# Mutations in an antibody Fv against a DUF1902 protein

The starting design is a 234-residue antibody Fv modelled against a DUF1902 domain-containing protein from Hyphomicrobiales. All structures, and every judgement that binding rises, falls or holds, are computed rather than measured.

Target: MIRHAVIRCAWDNDAGVWFVQETDIPGLMTEAPTLDALRRKLPIMIRDLDAFASGTEVELDLIAHAHERIRFEAA

Starting design: VH: QVQLVQSGAEVKKPGSSVKVSCKASGGTLSNFKFHWVRQAPGQGLEWMGGINPKWDTAMYNQRFKGRVTITADESTSTAYMELSSLRSEDTAVYYCARAGPSPLVLRVMLYWGQGTLVTVSS VL: DIVMTQTPLSLSVTPGQPASISCRSSQSLLDSYDLYSLHWYLQKPGQSPQLLIYFASNRASGVPDRFSGSGSGTDFTLKISRVEAEDVGVYYCMQKRQGQSTFGQGTKLEIK

Predicted structure:
């Protein structure tokens, strides 16, 4: 049986990191300077929460968005 | 307040099974890991396993693998531990424990039941 | 598997005097959250265990400030600054790494 878990990520401008903003894995809290670095941390951090038994297959839906305001100068 | 109330004492013969229940009040099972810990007479504490009801996944001490089954029933807020192929060495008090609700305590056994004495004798 | 070793296994203390209990693990207990997954429990006579200290140094709610925990890596200490009669019981350290939990052997504290 494959479990599905959602991890929603947001950008923190002040700290310069992506962080786990919301998830259905209780207690998962971490950050990294890139989404790829964040993704690589997740397996051991989830393991340290004992969320899943050894041998459980889990699909992680890593969801991130960013908001940007851009101003274009007139000539 | 969260309270864990366990089923009553049991006397069992070798080779049989026992199923101990642990009912939570003042909270729910669905987001919190439950653990089972036993204590033989005059001995220390021994972790048997736990369950995360949200994911319906149980973890076991390898020492008991194959003999222990841990389950939870969300609708009744009750966790269960079943130990099969009982031996005299399984005579012990069996405790349930639940993790706390916040990030700091969700990984620790914060609330404890009163214990259930299981006696295995011929 | 991580082995947990407590010393001493028994301790007899005059009321008002300090007590210290050592717990050593066979491997570092530092986790990916930069926390030491080492917890202390007290089992008073005839009672269920109760949490005293979590993550090496955090006192559980309702635990008097005469109890303190410290340590890092593989070596941890529980201290009671002034032992009171209500402190009698068996103290256990417990580690929780990689889906497994292991208690130390316990330290019985008695009043002299």
């Amino acid at each position: 049986m494959i479990r599905h878990a959602v991890i929603r990520c947001a950008w923190d401008n002040d700290a310069g990191v992506w962080f786990v903003q919301e998830t259905d894995i209780p207690g998962l809290m971490t950050e990294a300077p890139t989404l790829d670095a964040l993704r690589r941390k997740l397996p051991i951090m989830i393991r340290d929460l004992d969320a899943f038994a050894s041998g459980t297959e889990v699909e992680l839906d890593l969801i991130a968005h960013a908001h940007e305001r851009i101003r274009f100068e007139a000539a | 307040q969260v309270q864990l109330v366990q089923s009553g004492a049991e006397v069992k013969k070798p080779g049989s099974s026992v199923k101990v229940s642990c009912k939570a009040s003042g909270g729910t099972l669905s987001n919190f890991k439950f653990h089972w810990v036993r204590q033989a007479p005059g001995q220390g504490l021994e972790w048997m396993g736990g369950i995360n009801p949200k994911w319906d996944t149980a973890m076991y001490n390898q020492r008991f693998k194959g003999r222990v089954t841990i389950t939870a029933d969300e609708s009744t807020s009750t966790a269960y531990m079943e130990l099969s192929s009982l031996r005299s060495e399984d005579t012990a008090v069996y405790y349930c424990a639940r993790a706390g609700p916040s990030p700091l305590v969700l990984r620790v056994m914060l609330y404890w039941g009163q214990g259930t004495l299981v006696t295995v004798s011929s | 598997d991580i082995v947990m070793t407590q010393t001493p296994l028994s301790l007899s203390v005059t009321p008002g005097q300090p007590a210290s209990i050592s717990c050593r693990s066979s491997q570092s207990l530092l986790d990916s959250y930069d926390l030491y997954s080492l917890h202390w429990y007290l089992q008073k006579p005839g009672q269920s265990p109760q949490l005293l200290i979590y993550f090496a140094s955090n006192r559980a709610s309702g635990v008097p400030d005469r109890f303190s925990g410290s340590g890092s890596g593989t070596d941890f200490t529980l201290k009671i600054s002034r032992v009171e009669a209500e402190d009698v019981g068996v103290y256990y350290c417990m580690q929780k790494r990689q889906g497994q939990s292991t208690f130390g052997q316990g330290t019985k504290l008695e009043i002299k």

Binder residues are marked VH or VL and numbered sequentially along each chain; unmarked residues belong to the target.

In CDR-H2, VH Trp55 lies against the strand residues Arg3, His4 and Ala5 and reaches Asp24 and Phe52, with VH Thr57 and VH Met59 nearby. CDR-H3 covers the loop at Pro26, Gly27 and Met29. CDR-L1 meets the helix carrying Ile44, Met45, Asp48 and Leu49, while VL Lys96 and VL Arg97 in CDR-L3 form salt bridges with Asp50 and Asp48, respectively. This design is the first running best.

## Variant 1: VH Thr57→His

VH Thr57→His moves predicted binding downward. The threonine rests against Arg3 and hydrogen-bonds to the Ala51 backbone. The histidine cannot be placed reliably, so a poor fit of its larger ring is only a guess.

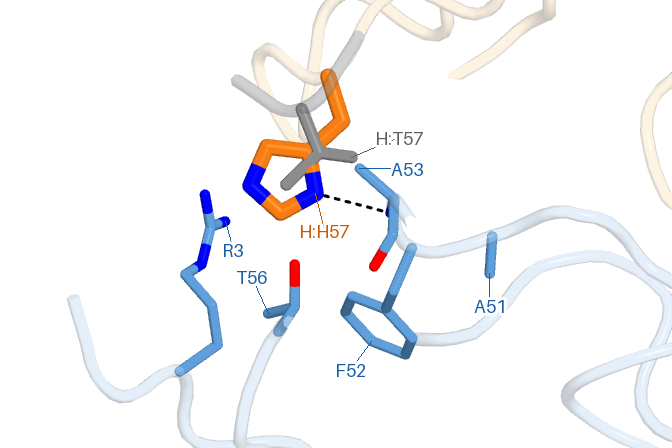
VH Thr57→His near Arg3, Ala51 and Ala53, with the old side chain gray, the new one orange and target residues blue. In every panel, a dashed line is a polar contact in that particular model; the text counts only contacts that most of the models share.

## Variant 2: VH Trp55→Met

Against the running best, VH Trp55→Met likely loses on binding. Tryptophan touches Arg3, His4, Ala5, Asp24 and Phe52, and its backbone hydrogen-bonds to Arg3. Methionine has no well-defined placement; a thin, flexible chain probably cannot replace such a broad surface.

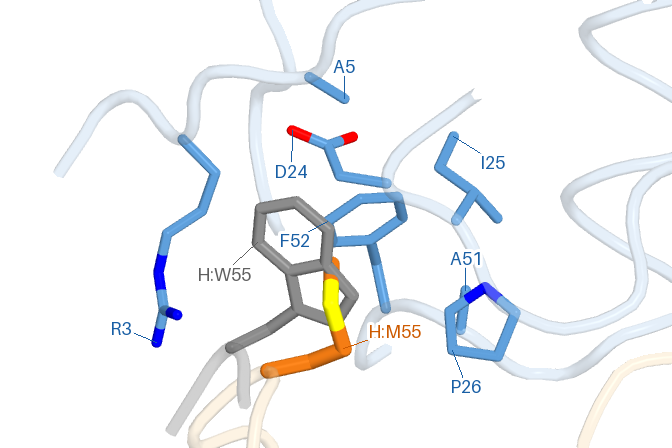
VH Trp55→Met beside Arg3, Ala5, Asp24 and Phe52.

## Variant 3: VH Leu106→Val

Under VH Leu106→Val, interaction with the target is predicted to be favoured. Leucine contacts Pro26 and Gly27, whereas valine keeps only Pro26. Elsewhere, VH Thr57 gains contact with Thr56 and a hydrogen bond to the Ala53 backbone, and VL Asp31 no longer sits close to the like charge of Asp48. The shorter side chain may let the Fv settle differently. This variant becomes the running best.

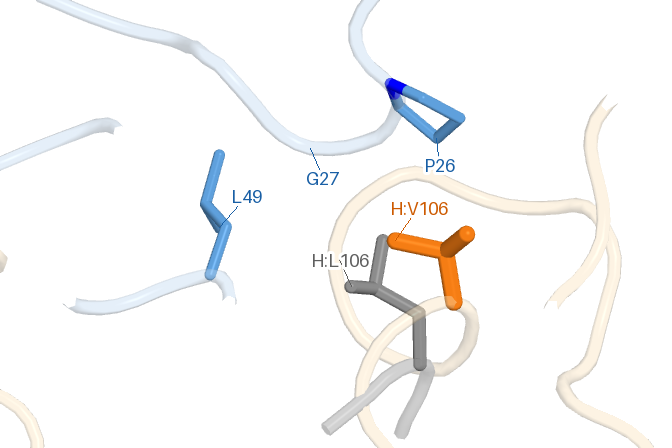
VH Leu106→Val beside Pro26, Gly27 and Leu49.

## Variant 4: VH Trp55→Val

Computed affinity following VH Trp55→Val turns out much lower. The variant yields no trustworthy pose, but valine is presumably too small to span His4, Ala5, Asp24 and Phe52 as the indole ring does.

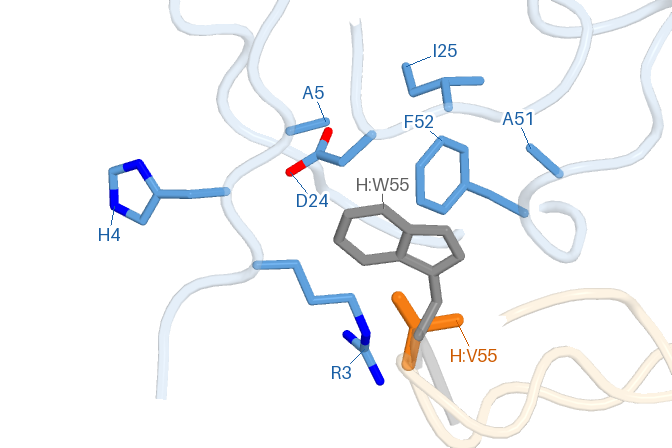
VH Trp55→Val, laid onto the earlier design's pose, with His4, Ala5, Asp24 and Phe52.

## Variant 5: VH Val106→Glu

The computed verdict on VH Val106→Glu is sharply reduced binding. Valine offers Pro26 a nonpolar surface. Where glutamate would sit is uncertain, though burying a charge against a proline ring would probably be costly.

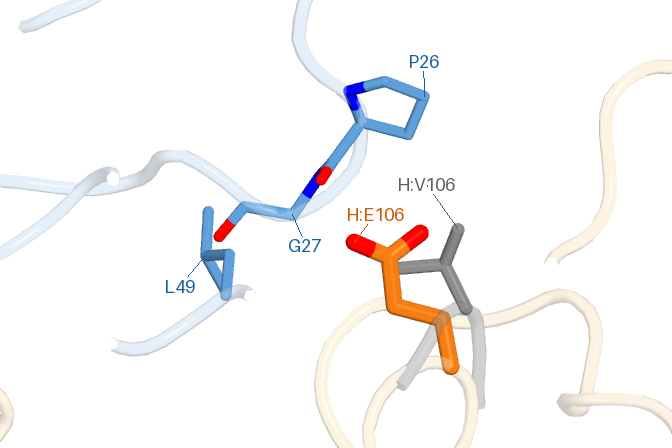
VH Val106→Glu near Pro26, Gly27 and Leu49.

## Variant 6: VL Tyr33→Met

For VL Tyr33→Met, the predicted direction of binding is downward. Tyrosine lies against Met45, Asp48 and Leu49 and hydrogen-bonds to the Met45 backbone. Methionine keeps only the packing with Met45 and Leu49, and VH Arg107 loses its hydrogen bond to the Asp48 backbone. A flat ring may cover this helix better.

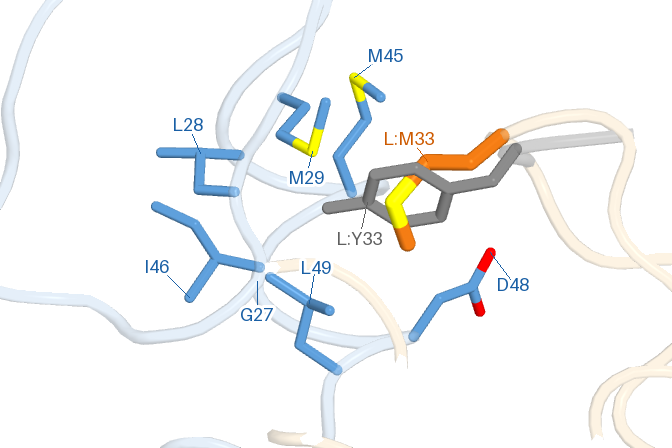
VL Tyr33→Met beside Met45, Asp48 and Leu49.

## Variant 7: VH Thr57→Ile

Against the running best, VH Thr57→Ile likely ties on binding. Both residues contact Arg3 and Thr56, and isoleucine trades the hydrogen bond to the Ala53 backbone for packing against that residue. Given the histidine result, a compact, β-branched shape may matter more than the hydroxyl. Threonine stays.

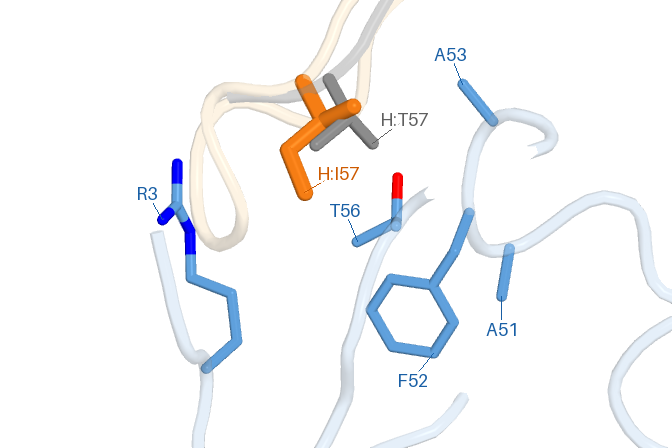
VH Thr57→Ile among Arg3, Ala53 and Thr56.

## Variant 8: VL Ser37→Thr

With VL Ser37→Thr, the modelled interaction is favoured. Neither residue makes lasting contact with the target. VL Lys96 gains packing against Asp50, while VL Asp31 comes close to the charge of Asp48 again. These mixed changes do not clearly explain the gain, which may come through the shape of CDR-L1. The mutation joins VH Val106 in the running best.

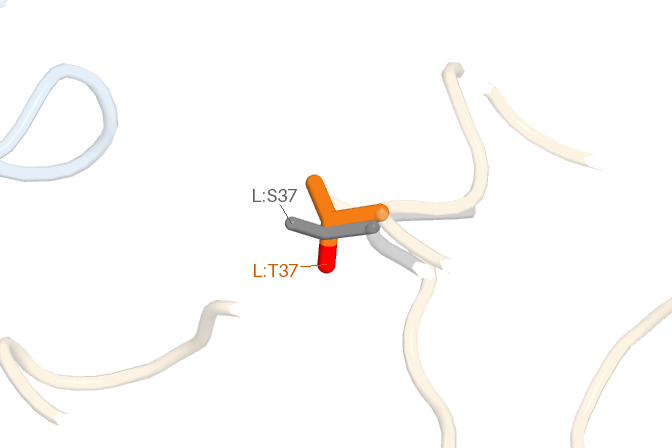
VL Ser37→Thr, with no target residue near enough to draw.

## Variant 9: VH Asn31→Ile

Predicted affinity after VH Asn31→Ile is far lower. In the running best, this CDR-H1 asparagine touches Pro26 and hydrogen-bonds to the Asp24 backbone. Isoleucine retains Pro26 but has no polar group for the bond, and VH Thr57 loses its hold on Ala53 and Thr56. The amide may help position the heavy chain as a whole.

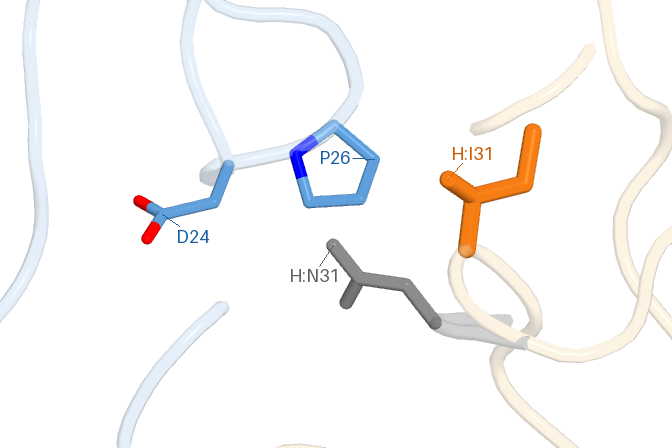
VH Asn31→Ile beside Asp24 and Pro26.

## Variant 10: VL Ser32→Gln

The verdict on VL Ser32→Gln is reduced binding in the model. Serine hydrogen-bonds to Asp48 through both backbone and side chain. Glutamine keeps the backbone bond and the contacts with Ile44 and Met45, but its side chain merely rests against Asp48. It is probably too long to reproduce the hydroxyl's geometry.

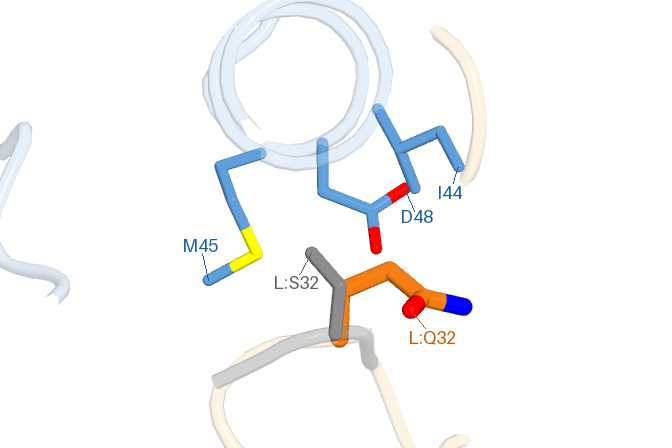
VL Ser32→Gln with Ile44, Met45 and Asp48.

## Variant 11: VH Trp55→Tyr

VH Trp55→Tyr sends expected binding steeply downward. Tyrosine keeps the backbone bond to Arg3 and the Phe52 contact, and adds hydrogen bonds to the side chain and backbone of Asp24. However, packing against Arg3, His4, Ala5 and Asp24 disappears, and VH Thr57 leaves Thr56 and shifts its hydrogen bond from Ala53 to Ala51. New polar bonds apparently cannot repay the loss of the indole's coverage.

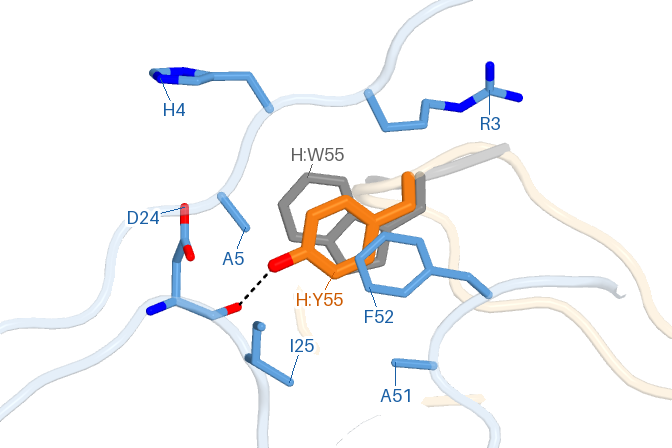
VH Trp55→Tyr among Arg3, His4, Ala5, Asp24 and Phe52.

## Variant 12: VL Tyr33→Phe

Against the running best, VL Tyr33→Phe is predicted to win on binding. Removing the hydroxyl ends the hydrogen bond to the Met45 backbone, but the ring still covers Met45, Asp48 and Leu49 and now reaches Leu28. Together with the methionine result, this suggests that the ring is what suits this largely hydrophobic patch. Phenylalanine is carried forward.

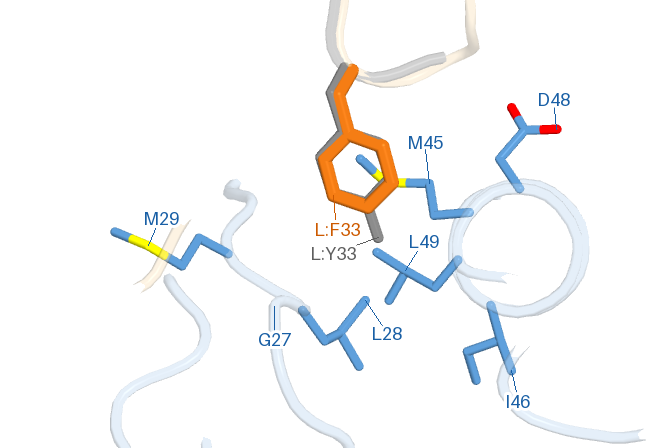
VL Tyr33→Phe beside Leu28, Met45, Asp48 and Leu49.

## Variant 13: VL Gly99→His

Under VL Gly99→His, interaction is expected to be disfavoured. Histidine preserves glycine's backbone hydrogen bond to Asp50 and adds both a side-chain bond and packing there. The contacts do not explain the decline; CDR-L3 may need glycine's backbone freedom.

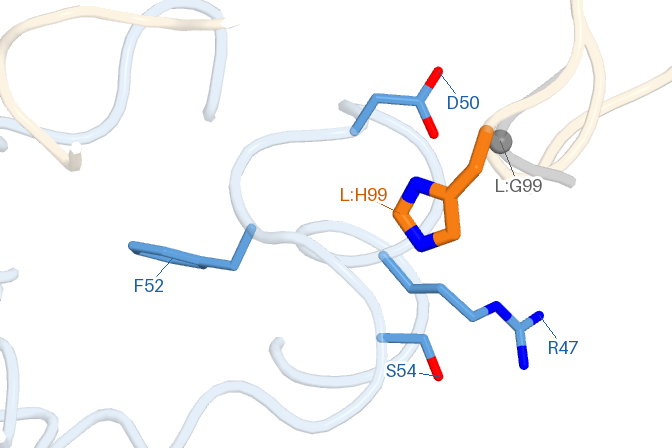
VL Gly99→His near Arg47, Asp50 and Phe52.

## Variant 14: VL Asp31→Gly

Modelled affinity following VL Asp31→Gly comes out far lower. The aspartate touches Asp48 despite their shared negative charge. Glycine would remove that repulsion, yet the variant has no dependable pose to interpret. One possibility is that it loosens the loop presenting VL Ser32 and VL Phe33.

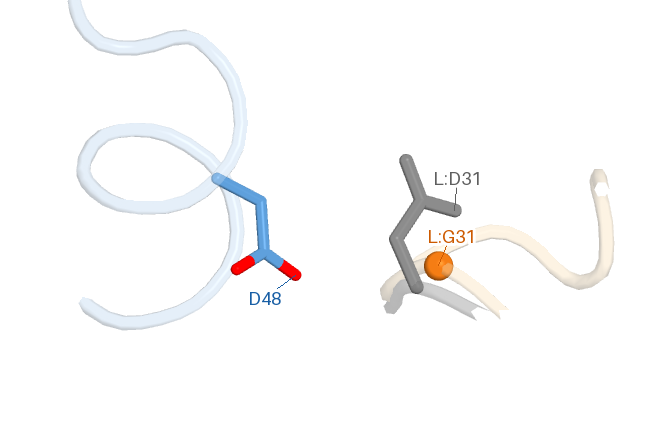
VL Asp31→Gly, laid onto the earlier design's pose, beside Asp48.

## Variant 15: VH Val106→His

The predicted verdict on VH Val106→His is weaker binding. Both residues contact Pro26, so the contacts alone give no reason. Alongside leucine and glutamate, the result suggests a preference for a side chain that is both small and nonpolar.

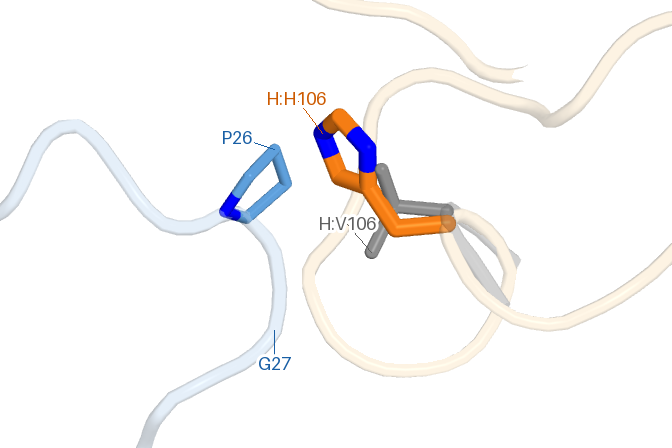
VH Val106→His beside Pro26 and Gly27.

## Variant 16: VH Met59→Tyr

For VH Met59→Tyr, computed binding moves strongly downward. Methionine lies against Asp50 and Ala53, whereas tyrosine only grazes Asp50. VH Lys33 gains a hydrogen bond to the Leu49 backbone, but VH Thr57 loses contact with Thr56. The rigid ring probably cannot follow this target loop as methionine does.

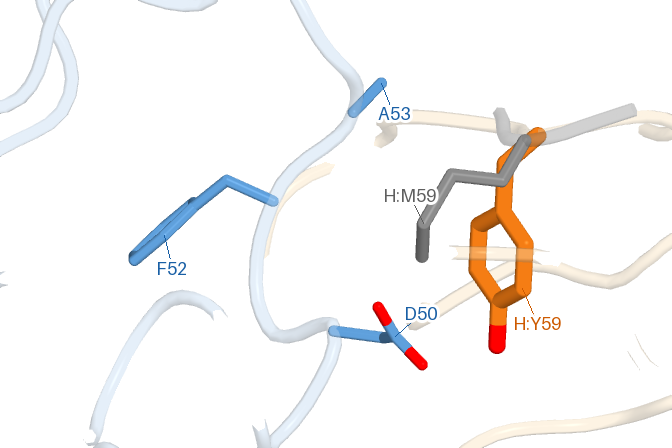
VH Met59→Tyr near Asp50, Phe52 and Ala53.

## Variant 17: VH Val105→Thr

VH Val105→Thr likely ties with the running best on predicted binding. The residues are similar in shape and neither engages the target consistently, which fits a neutral result. Valine stays.

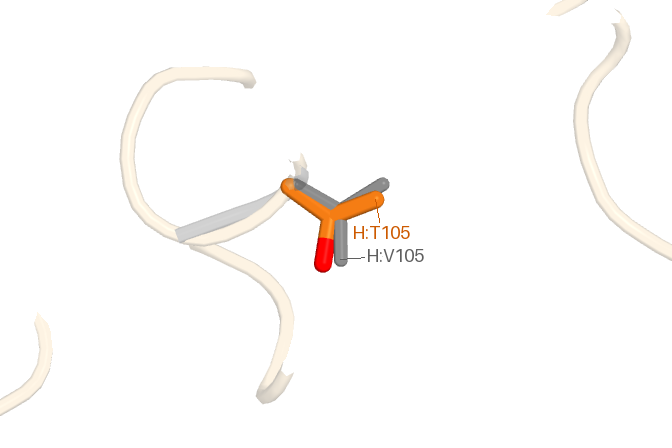
VH Val105→Thr, with no target residue close enough to show.

## The final design and what the target wants

The overall best is VH Leu106→Val + VL Ser37→Thr + VL Tyr33→Phe. It is predicted to bind far better than the starting design, and its interface is modelled with moderate confidence.

Final design: VH: QVQLVQSGAEVKKPGSSVKVSCKASGGTLSNFKFHWVRQAPGQGLEWMGGINPKWDTAMYNQRFKGRVTITADESTSTAYMELSSLRSEDTAVYYCARAGPSPLVVRVMLYWGQGTLVTVSS VL: DIVMTQTPLSLSVTPGQPASISCRSSQSLLDSFDLYTLHWYLQKPGQSPQLLIYFASNRASGVPDRFSGSGSGTDFTLKISRVEAEDVGVYYCMQKRQGQSTFGQGTKLEIK

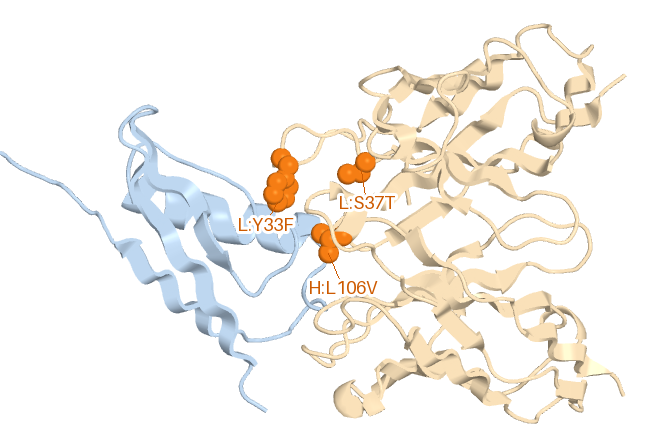
The final complex, with the target pale blue, the binder pale orange and side chains that differ from the start as orange spheres.

On the heavy chain, the predictions favour the broad indole of VH Trp55 across the target's strand and adjoining loops, the amide of VH Asn31 at the Asp24 backbone, and flexible VH Met59 against Asp50 and Ala53. They prefer small, nonpolar VH Val106 at Pro26, and accept either β-branched residue tried at VH position 57, threonine or isoleucine.

On the light chain, they favour the nonpolar ring of VL Phe33 against Leu28, Met45 and Leu49, and the short hydroxyl of VL Ser32 at Asp48. VL Gly99 and the unmutated VL Lys96 hold Asp50, while VL Thr37 seems to help indirectly.

The predictions argue against shrinking VH Trp55, removing the amide of VH Asn31, putting charge or bulk at VH position 106, or replacing VL Asp31 with glycine. The rings tried at VH positions 57 and 59 and VL position 99 also lower predicted binding. At this site, a well-fitting shape appears to count for more than an added hydrogen bond.